# Substitutions in a nanobody against a TIGR01244 family phosphatase

The surface this nanobody covers is a largely helical patch, bordered by loops and a strand, on a TIGR01244 family phosphatase from Gammaproteobacteria. All structures here are models, and the binding outcomes are predicted from them rather than measured.

Target: MSNKINIFKISNDYSVAEQIFPEDLTEIKAAGFLAVICNRPDHEEFSQPTADAIADKCKKLGILFYHIPVLNMPIEDESIIKQHLIVKKSDGPVLAYCRSGQRSTVIWHAGLGNKLQIFDK

Starting nanobody: QVQLQESGGGLVQAGGSLRLSCATSTHTDDYPFMAWFRQAPGKEREFVAVLLTLASYTDYANSVKNRFTISRDNAKNTVYLQMNSLKPEDTAVYYCAAAKFPRDPRRAEQYNNWGQGTQVTVSS

In silico complex, binder last:
Amino acid sequence: MSNKINIFKISNDYSVAEQIFPEDLTEIKAAGFLAVICNRPDHEEFSQPTADAIADKCKKLGILFYHIPVLNMPIEDESIIKQHLIVKKSDGPVLAYCRSGQRSTVIWHAGLGNKLQIFDK
Amino acid sequence: QVQLQESGGGLVQAGGSLRLSCATSTHTDDYPFMAWFRQAPGKEREFVAVLLTLASYTDYANSVKNRFTISRDNAKNTVYLQMNSLKPEDTAVYYCAAAKFPRDPRRAEQYNNWGQGTQVTVSS
């Protein structure tokens, strides 16, 4: 059970995963993640838990939860900026997920460049 | 696994231009990190450019910034490297590479899918 999710560490503060489920969050808490970001819009697949179902379990475990769904391609700059600000303000590691983790990975790297001016607004 | 095939290399005079192509066996969005690297004789592969296919974001090595442009054509499953104002120092084998989850998209070891390379030779 505990080896069911694949977490890809991108930096000390940021990791990505494919779709997670409410039962995974106990393991995610135990791994030390302070926050979870869902980059997946609800209802992309029939079997997909809603962001609210994940949020409810996060709340019970004391994990912060944010829903920043990627609704359009290319990924919008505002979503990239918002996600990076959450990671910057976090006191510990953040786990982001979507269907495969790829959108969450791109968001991180796109926000590292100077072109998006990731500053407090 | 994606298959990558570079083309468009050749001999060109300094100050000239070339466009390299990287044909991919799958849609370019299937690999969110598409990059060009180059290798001169006796040197390590060095980063040239990367395109984040799911975002409007590109990045370049300082040595090629403002001279090279990475782009793509989704209808053709092809990534391009437009090389302008070429210098003899740009002489190298150019490689296309693809990755899904790089920790650092500027590092060659982060890429596990590579083309065979295309030679670019810039004469003075």
């Amino acid at each position: 059970m505990s080896n069911k999710i694949n977490i890809f560490k991108i930096s000390n503060d940021y990791s990505v995963a494919e779709q997670i489920f409410p039962e995974d969050l106990t393991e995610i808490k135990a791994a030390g993640f302070l926050a979870v970001i869902c980059n997946r819009p609800d209802h992309e697949e029939f079997s997909q838990p809603t962001a609210d179902a994940i949020a409810d379990k996060c709340k019970k475990l004391g994990i912060l939860f944010y829903h920043i769904p990627v609704l359009n391609m290319p990924i919008e700059d505002e979503s990239i900026i918002k996600q990076h600000l959450i990671v910057k303000k976090s006191d510990g590691p953040v786990l982001a997920y979507c269907r495969s983790g790829q959108r969450s990975t791109v968001i991180w790297h796109a926000g590292l460049g100077n072109k998006l001016q990731i500053f407090d607004k | 696994q994606v298959q990558l095939q570079e083309s468009g290399g050749g001999l060109v005079q300094a100050g000239g231009s070339l466009r390299l192509s990287c044909a991919t066996s799958t849609h370019t969005d299937d690999y969110p990190f598409m990059a060009w690297f180059r290798q001169a004789p006796g040197k390590e592969r060095e980063f040239v450019a990367v395109l984040l296919t799911l975002a409007s974001y590109t990045d370049y090595a300082n040595s090629v910034k403002n001279r090279f442009t990475i782009s793509r054509d989704n209808a053709k499953n092809t990534v391009y490297l437009q090389m302008n104002s070429l210098k003899p120092e740009d002489t190298a084998v150019y490689y296309c590479a693809a990755a899904k989850f790089p920790r650092d998209p500027r590092r060659a070891e982060q890429y596990n899918n590579w083309g065979q390379g295309t030679q670019v030779t810039v004469s003075s």

Numbering runs sequentially along each chain, without an antibody numbering scheme. Each step modifies the current lead, initially the starting nanobody, and is compared with it.

## Step 1: R107V

Scoring R to V at position 107 suggests roughly unchanged binding. Neither side chain makes steady target contact from this CDR3 position, which fits the result. The substitution is not kept.

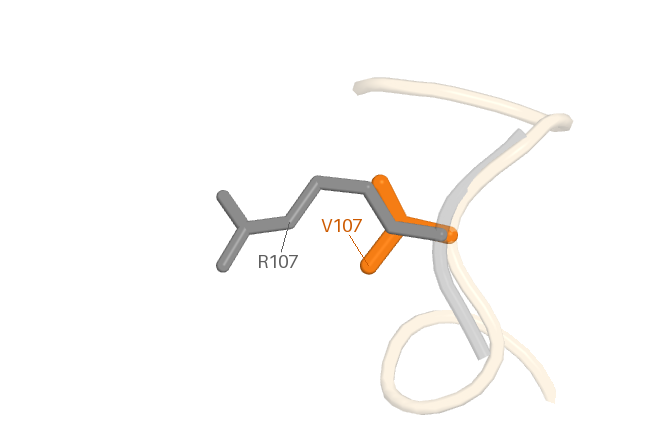
R107V, with no target residue near enough to draw; close-ups show the old side chain in gray, the new in orange and target residues in blue. Dashes in these pictures mark polar contacts in a single prediction; the description keeps to bonds found in a majority of the models.

## Step 2: F33L and A55V

Combining F to L at position 33 with A to V at position 55 appears highly detrimental to predicted binding. In CDR1, F33 rests against the target's helical T105, V106 and H109, while A55 in CDR2 only grazes target P74, I75, V106 and A110. The variant cannot be placed reliably, so lost aromatic surface and added bulk are both possible causes.

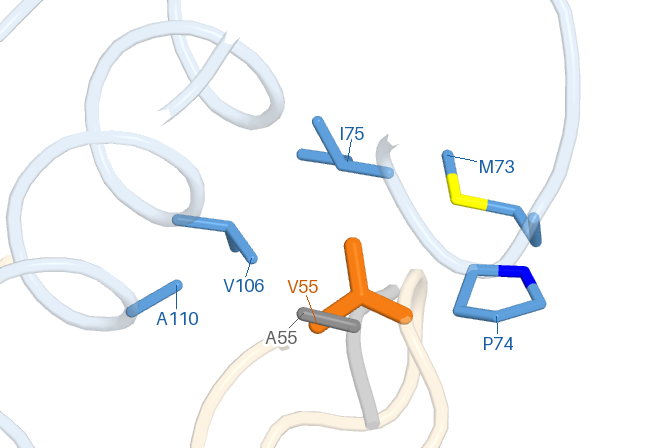
A55V beside target M73, P74, I75, V106 and A110.

## Step 3: Y57F and K100T

The predicted verdict on Y to F at position 57 plus K to T at position 100 is much worse binding. Y57 in CDR2 lies against target A110 and G113, and K100 in CDR3 against target Q102. One loses a hydroxyl, the other length and charge, but no trustworthy complex emerges to show which matters.

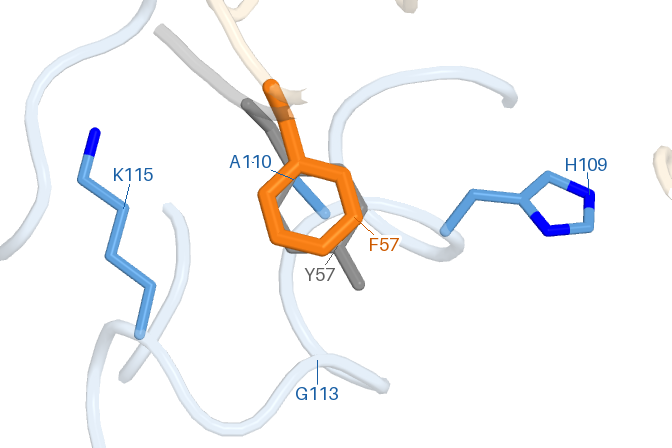
Y57F near target H109, A110, G113 and K115.

## Step 4: F33V and A55V

Relative to the current lead, F to V at position 33 with A to V at position 55 seems to strongly disfavor complex formation. Valine offers even less than leucine to cover the target helix, but the binding mode is uncertain and the shared A55V could explain both losses.

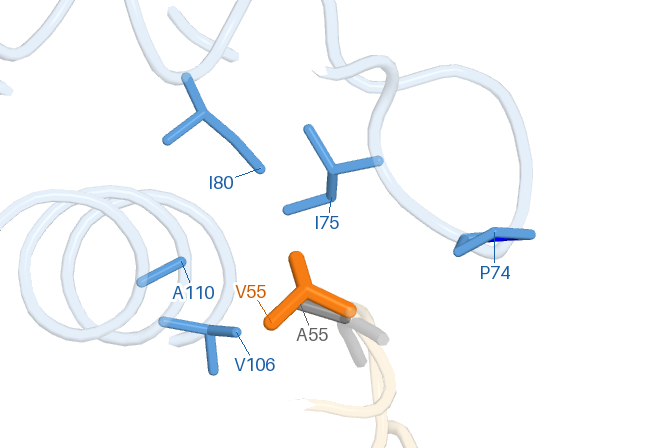
A55V with target P74, I75, I80, V106 and A110.

## Step 5: Q110E

With Q to E at position 110, predicted binding improves. Neither residue steadily touches the target from this CDR3 position, so contacts do not explain the benefit of the added negative charge. This variant becomes the current lead.

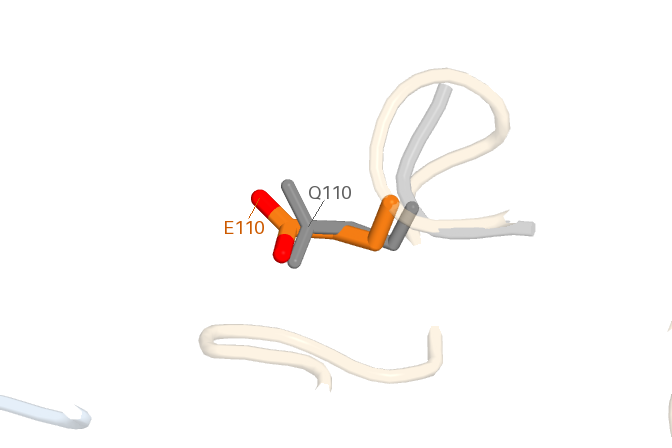
Q110E, with no target residue close enough to show.

## Step 6: Y57H and R107V

Y to H at position 57 with R to V at position 107 leaves the nanobody's predicted hold much tighter. H57 keeps tyrosine's contact with target A110, trades G113 for K115 and L116, and hydrogen bonds to target D77. Binder D59 also gains contact with target N114.

Histidine's compact ring can donate a hydrogen bond, which suits an aspartate partner. V107 still makes no steady contact and was neutral alone in step 1, so H57 is the likelier source of the gain. Both substitutions join Q110E in the current lead.

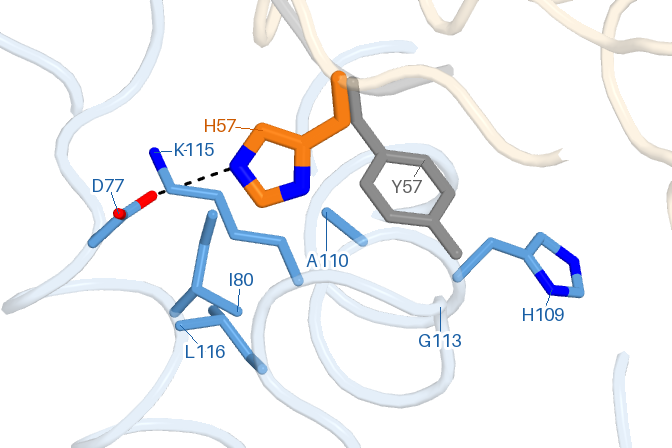
Y57H among target D77, I80, H109, A110, G113, K115 and L116.

## Step 7: F33M and A55L

Scoring F to M at position 33 with A to L at position 55 suggests far poorer binding. Methionine is hydrophobic but lacks the flat ring that meets the target helix, and leucine needs more room than alanine. With no dependable model, their effects cannot be separated, and the pair is dropped.

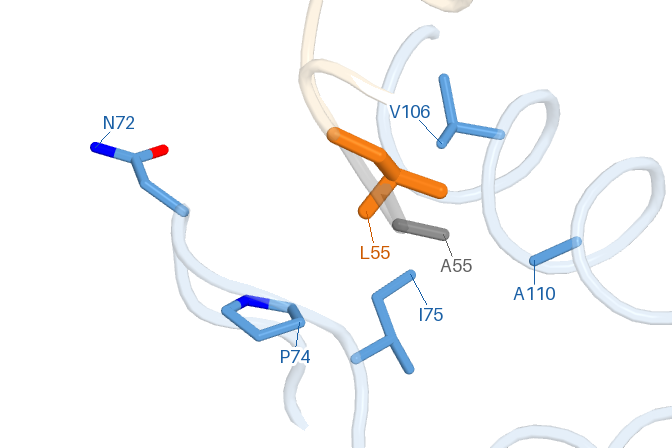
A55L alongside target N72, P74, I75, V106 and A110.

## Step 8: A55Y

A to Y at position 55 appears very damaging to predicted binding. Where alanine only brushed the surface, tyrosine contacts target I75, I80 and A110 and hydrogen bonds to D77. However, binder H57 loses its D77 bond and A110 contact, and binder S56 loses target P74. The large ring probably displaces its neighbors, so new contacts can come at a net cost.

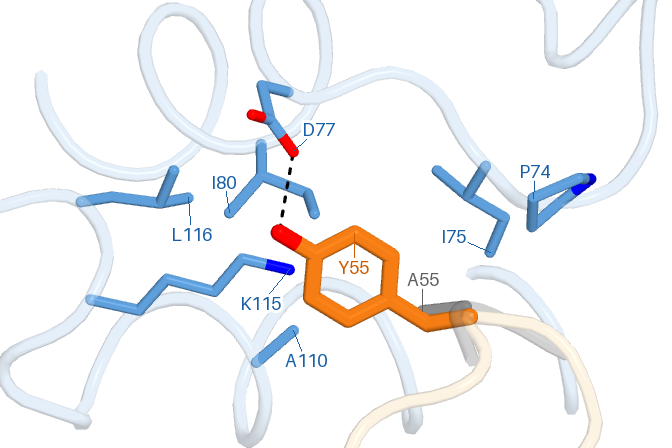
A55Y amid target P74, I75, D77, I80, A110, K115 and L116.

## Step 9: D30V and L54E

For D to V at position 30 plus L to E at position 54, the computed verdict is sharply worsened binding. D30 in CDR1 only skims target Q102. L54 in CDR2 nestles among target M73, I75, Q102, R103 and V106, with a backbone-to-backbone hydrogen bond to I75. Burying a charge in that partly greasy pocket could be costly, though the variant has no reliable placement and D30V may contribute.

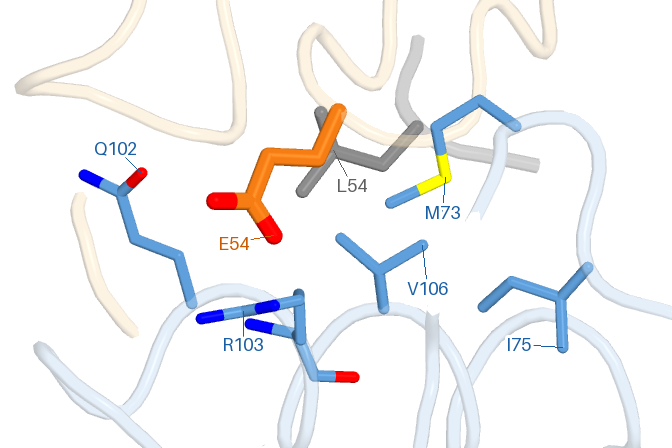
L54E with target M73, I75, Q102, R103 and V106.

## Step 10: L54T

Against the current lead, L to T at position 54 seems to make complex formation far less favorable. Threonine keeps the backbone bond to target I75 but, of leucine's packing partners, retains only M73. Binder D59 also loses its packing against target N114. The shorter, more polar side chain probably underfills the pocket.

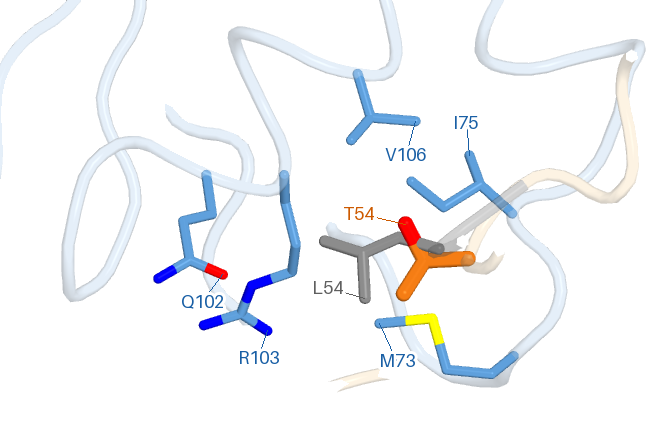
L54T facing target M73, I75, Q102, R103 and V106.

## Step 11: R103Q

With R to Q at position 103, binding probably deteriorates. In CDR3, both side-chain variants hydrogen bond to the backbone of target K9 and touch I10 on the same strand. Arginine's charge or reach may help, but the local contacts do not explain the drop. Elsewhere, binder D59 again loses its packing with target N114.

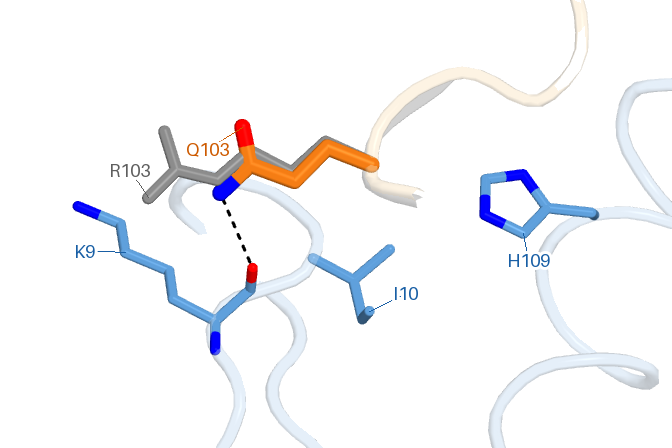
R103Q near target K9, I10 and H109.

## Step 12: L52I and R103A

L to I at position 52 with R to A at position 103 leaves the modeled hold much looser. L52 in CDR2 sits against target V106, H109 and A110, where isoleucine's earlier branching may fit poorly. Alanine at 103 has little to reach the target strand with. Both explanations are tentative because no credible complex emerges.

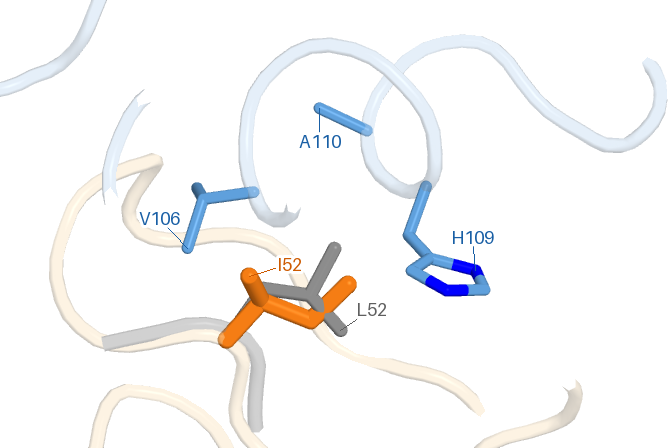
L52I beside target V106, H109 and A110.

## Step 13: L54Y

Scoring Y in place of L at position 54 suggests much weaker binding. Tyrosine keeps all of leucine's contacts and adds a hydrogen bond to target Q102, while binder D59 loses its packing against target N114. These contacts do not account for so large a drop. Taken with threonine, the result hints that the pocket selects for leucine's size and nonpolar shape.

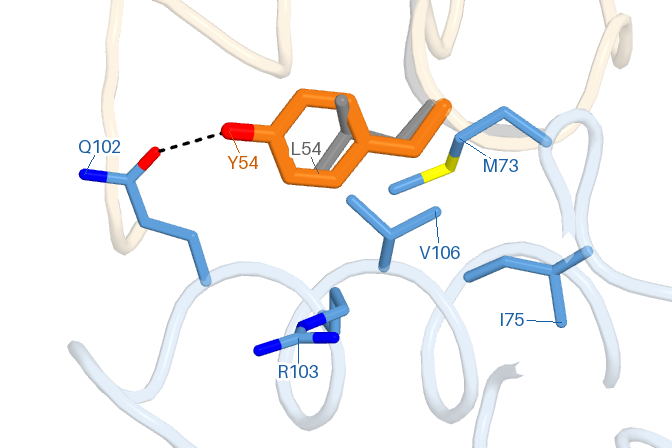
L54Y among target M73, I75, Q102, R103 and V106.

## Step 14: A55I and D59Y

A to I at position 55 with D to Y at position 59 appears detrimental to predicted binding. I55 presses against target M73, I75 and V106, but binder L54 loses M73 and its backbone bond to I75, and binder S56 loses P74. In the same CDR2 loop, Y59 exchanges aspartate's hydrogen bonds to target N114 for contact with L112 and G113. Binder R106 also picks up target L112. The added packing seems not to repay the lost bonds, though either substitution could be responsible.

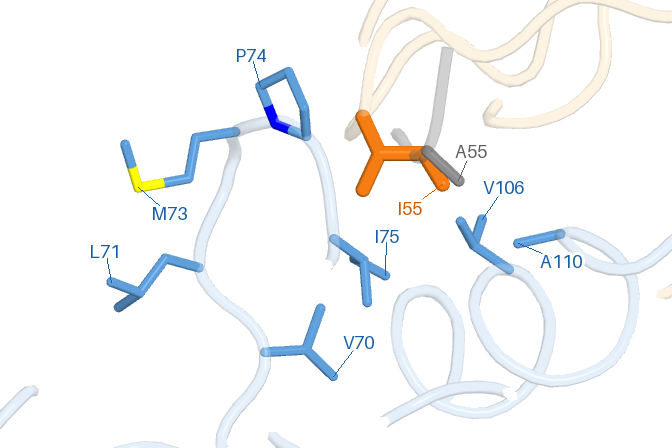
A55I with target V70, L71, M73, P74, I75, V106 and A110.

## Step 15: L52V and K100Q

The predicted verdict on L to V at position 52 plus K to Q at position 100 is far worse binding. Valine shortens a hydrophobic contact with the target helix, and glutamine removes the charge beside target Q102. The variant's placement is too uncertain to tell these effects apart.

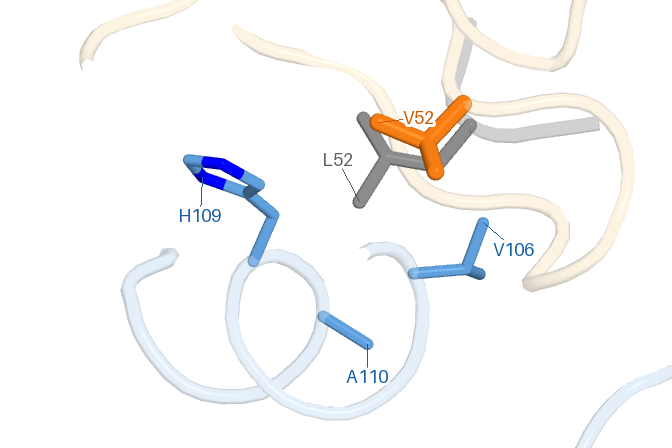
L52V next to target V106, H109 and A110.

## Step 16: L54V and D59N

Compared with the current lead, L to V at position 54 with D to N at position 59 seems to heavily disfavor complex formation. Valine may underfill the pocket as threonine seems to, and asparagine could alter hydrogen bonding to target N114. No reliable model is available to confirm either.

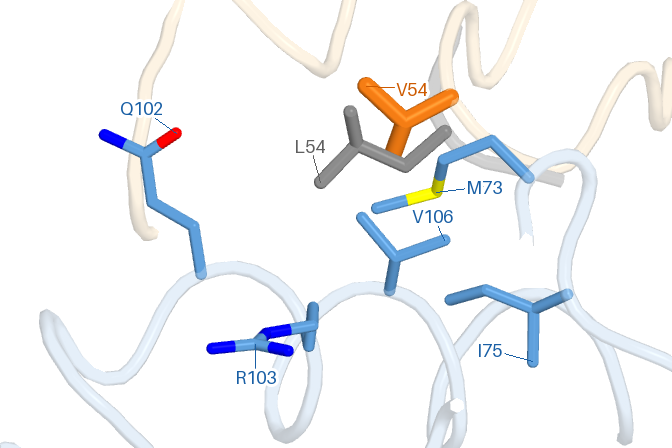
L54V near target M73, I75, Q102, R103 and V106.

## What this target wants from a binder

The best design is the step 6 lead, carrying Y57H, R107V and Q110E. It is predicted to bind far better than the start, with a confidently modeled interface.

Final nanobody: QVQLQESGGGLVQAGGSLRLSCATSTHTDDYPFMAWFRQAPGKEREFVAVLLTLASHTDYANSVKNRFTISRDNAKNTVYLQMNSLKPEDTAVYYCAAAKFPRDPRVAEEYNNWGQGTQVTVSS

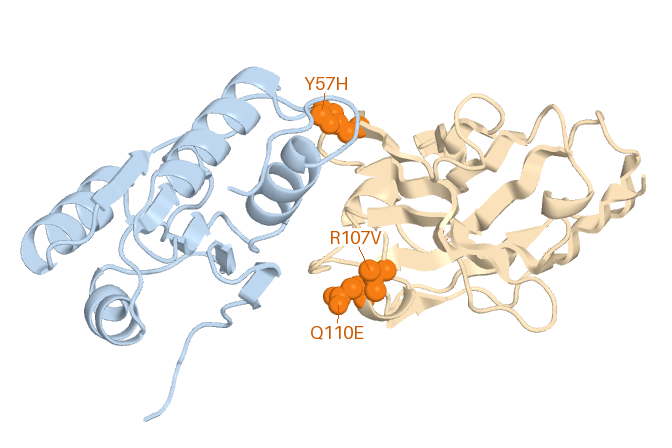
The final complex, with the target pale blue, the binder pale orange and side chains that differ from the start as orange spheres.

The predictions favor hydrophobic cover of the target helix from Q102 to A110, supplied by binder P32, F33, L52, L54 and P105. Leucine at 54 has the most direct support, since both smaller and larger replacements fare much worse alone. F33, L52 and K100 look worth keeping, but are only changed in pairs. Binder F101, never varied, adds an aromatic contact with target F8, V16 and S100 to Q102.

Around this core, the models favor well-placed polar groups: binder H57 toward target D77, D59 toward N114, and R103 toward the K9 backbone. Glutamate is preferred to glutamine at binder position 110 for unexplained reasons, while 107 seems tolerant.

The predictions argue against enlarging binder A55, resizing L54, or accepting new contacts that displace the existing CDR2 hydrogen bonds.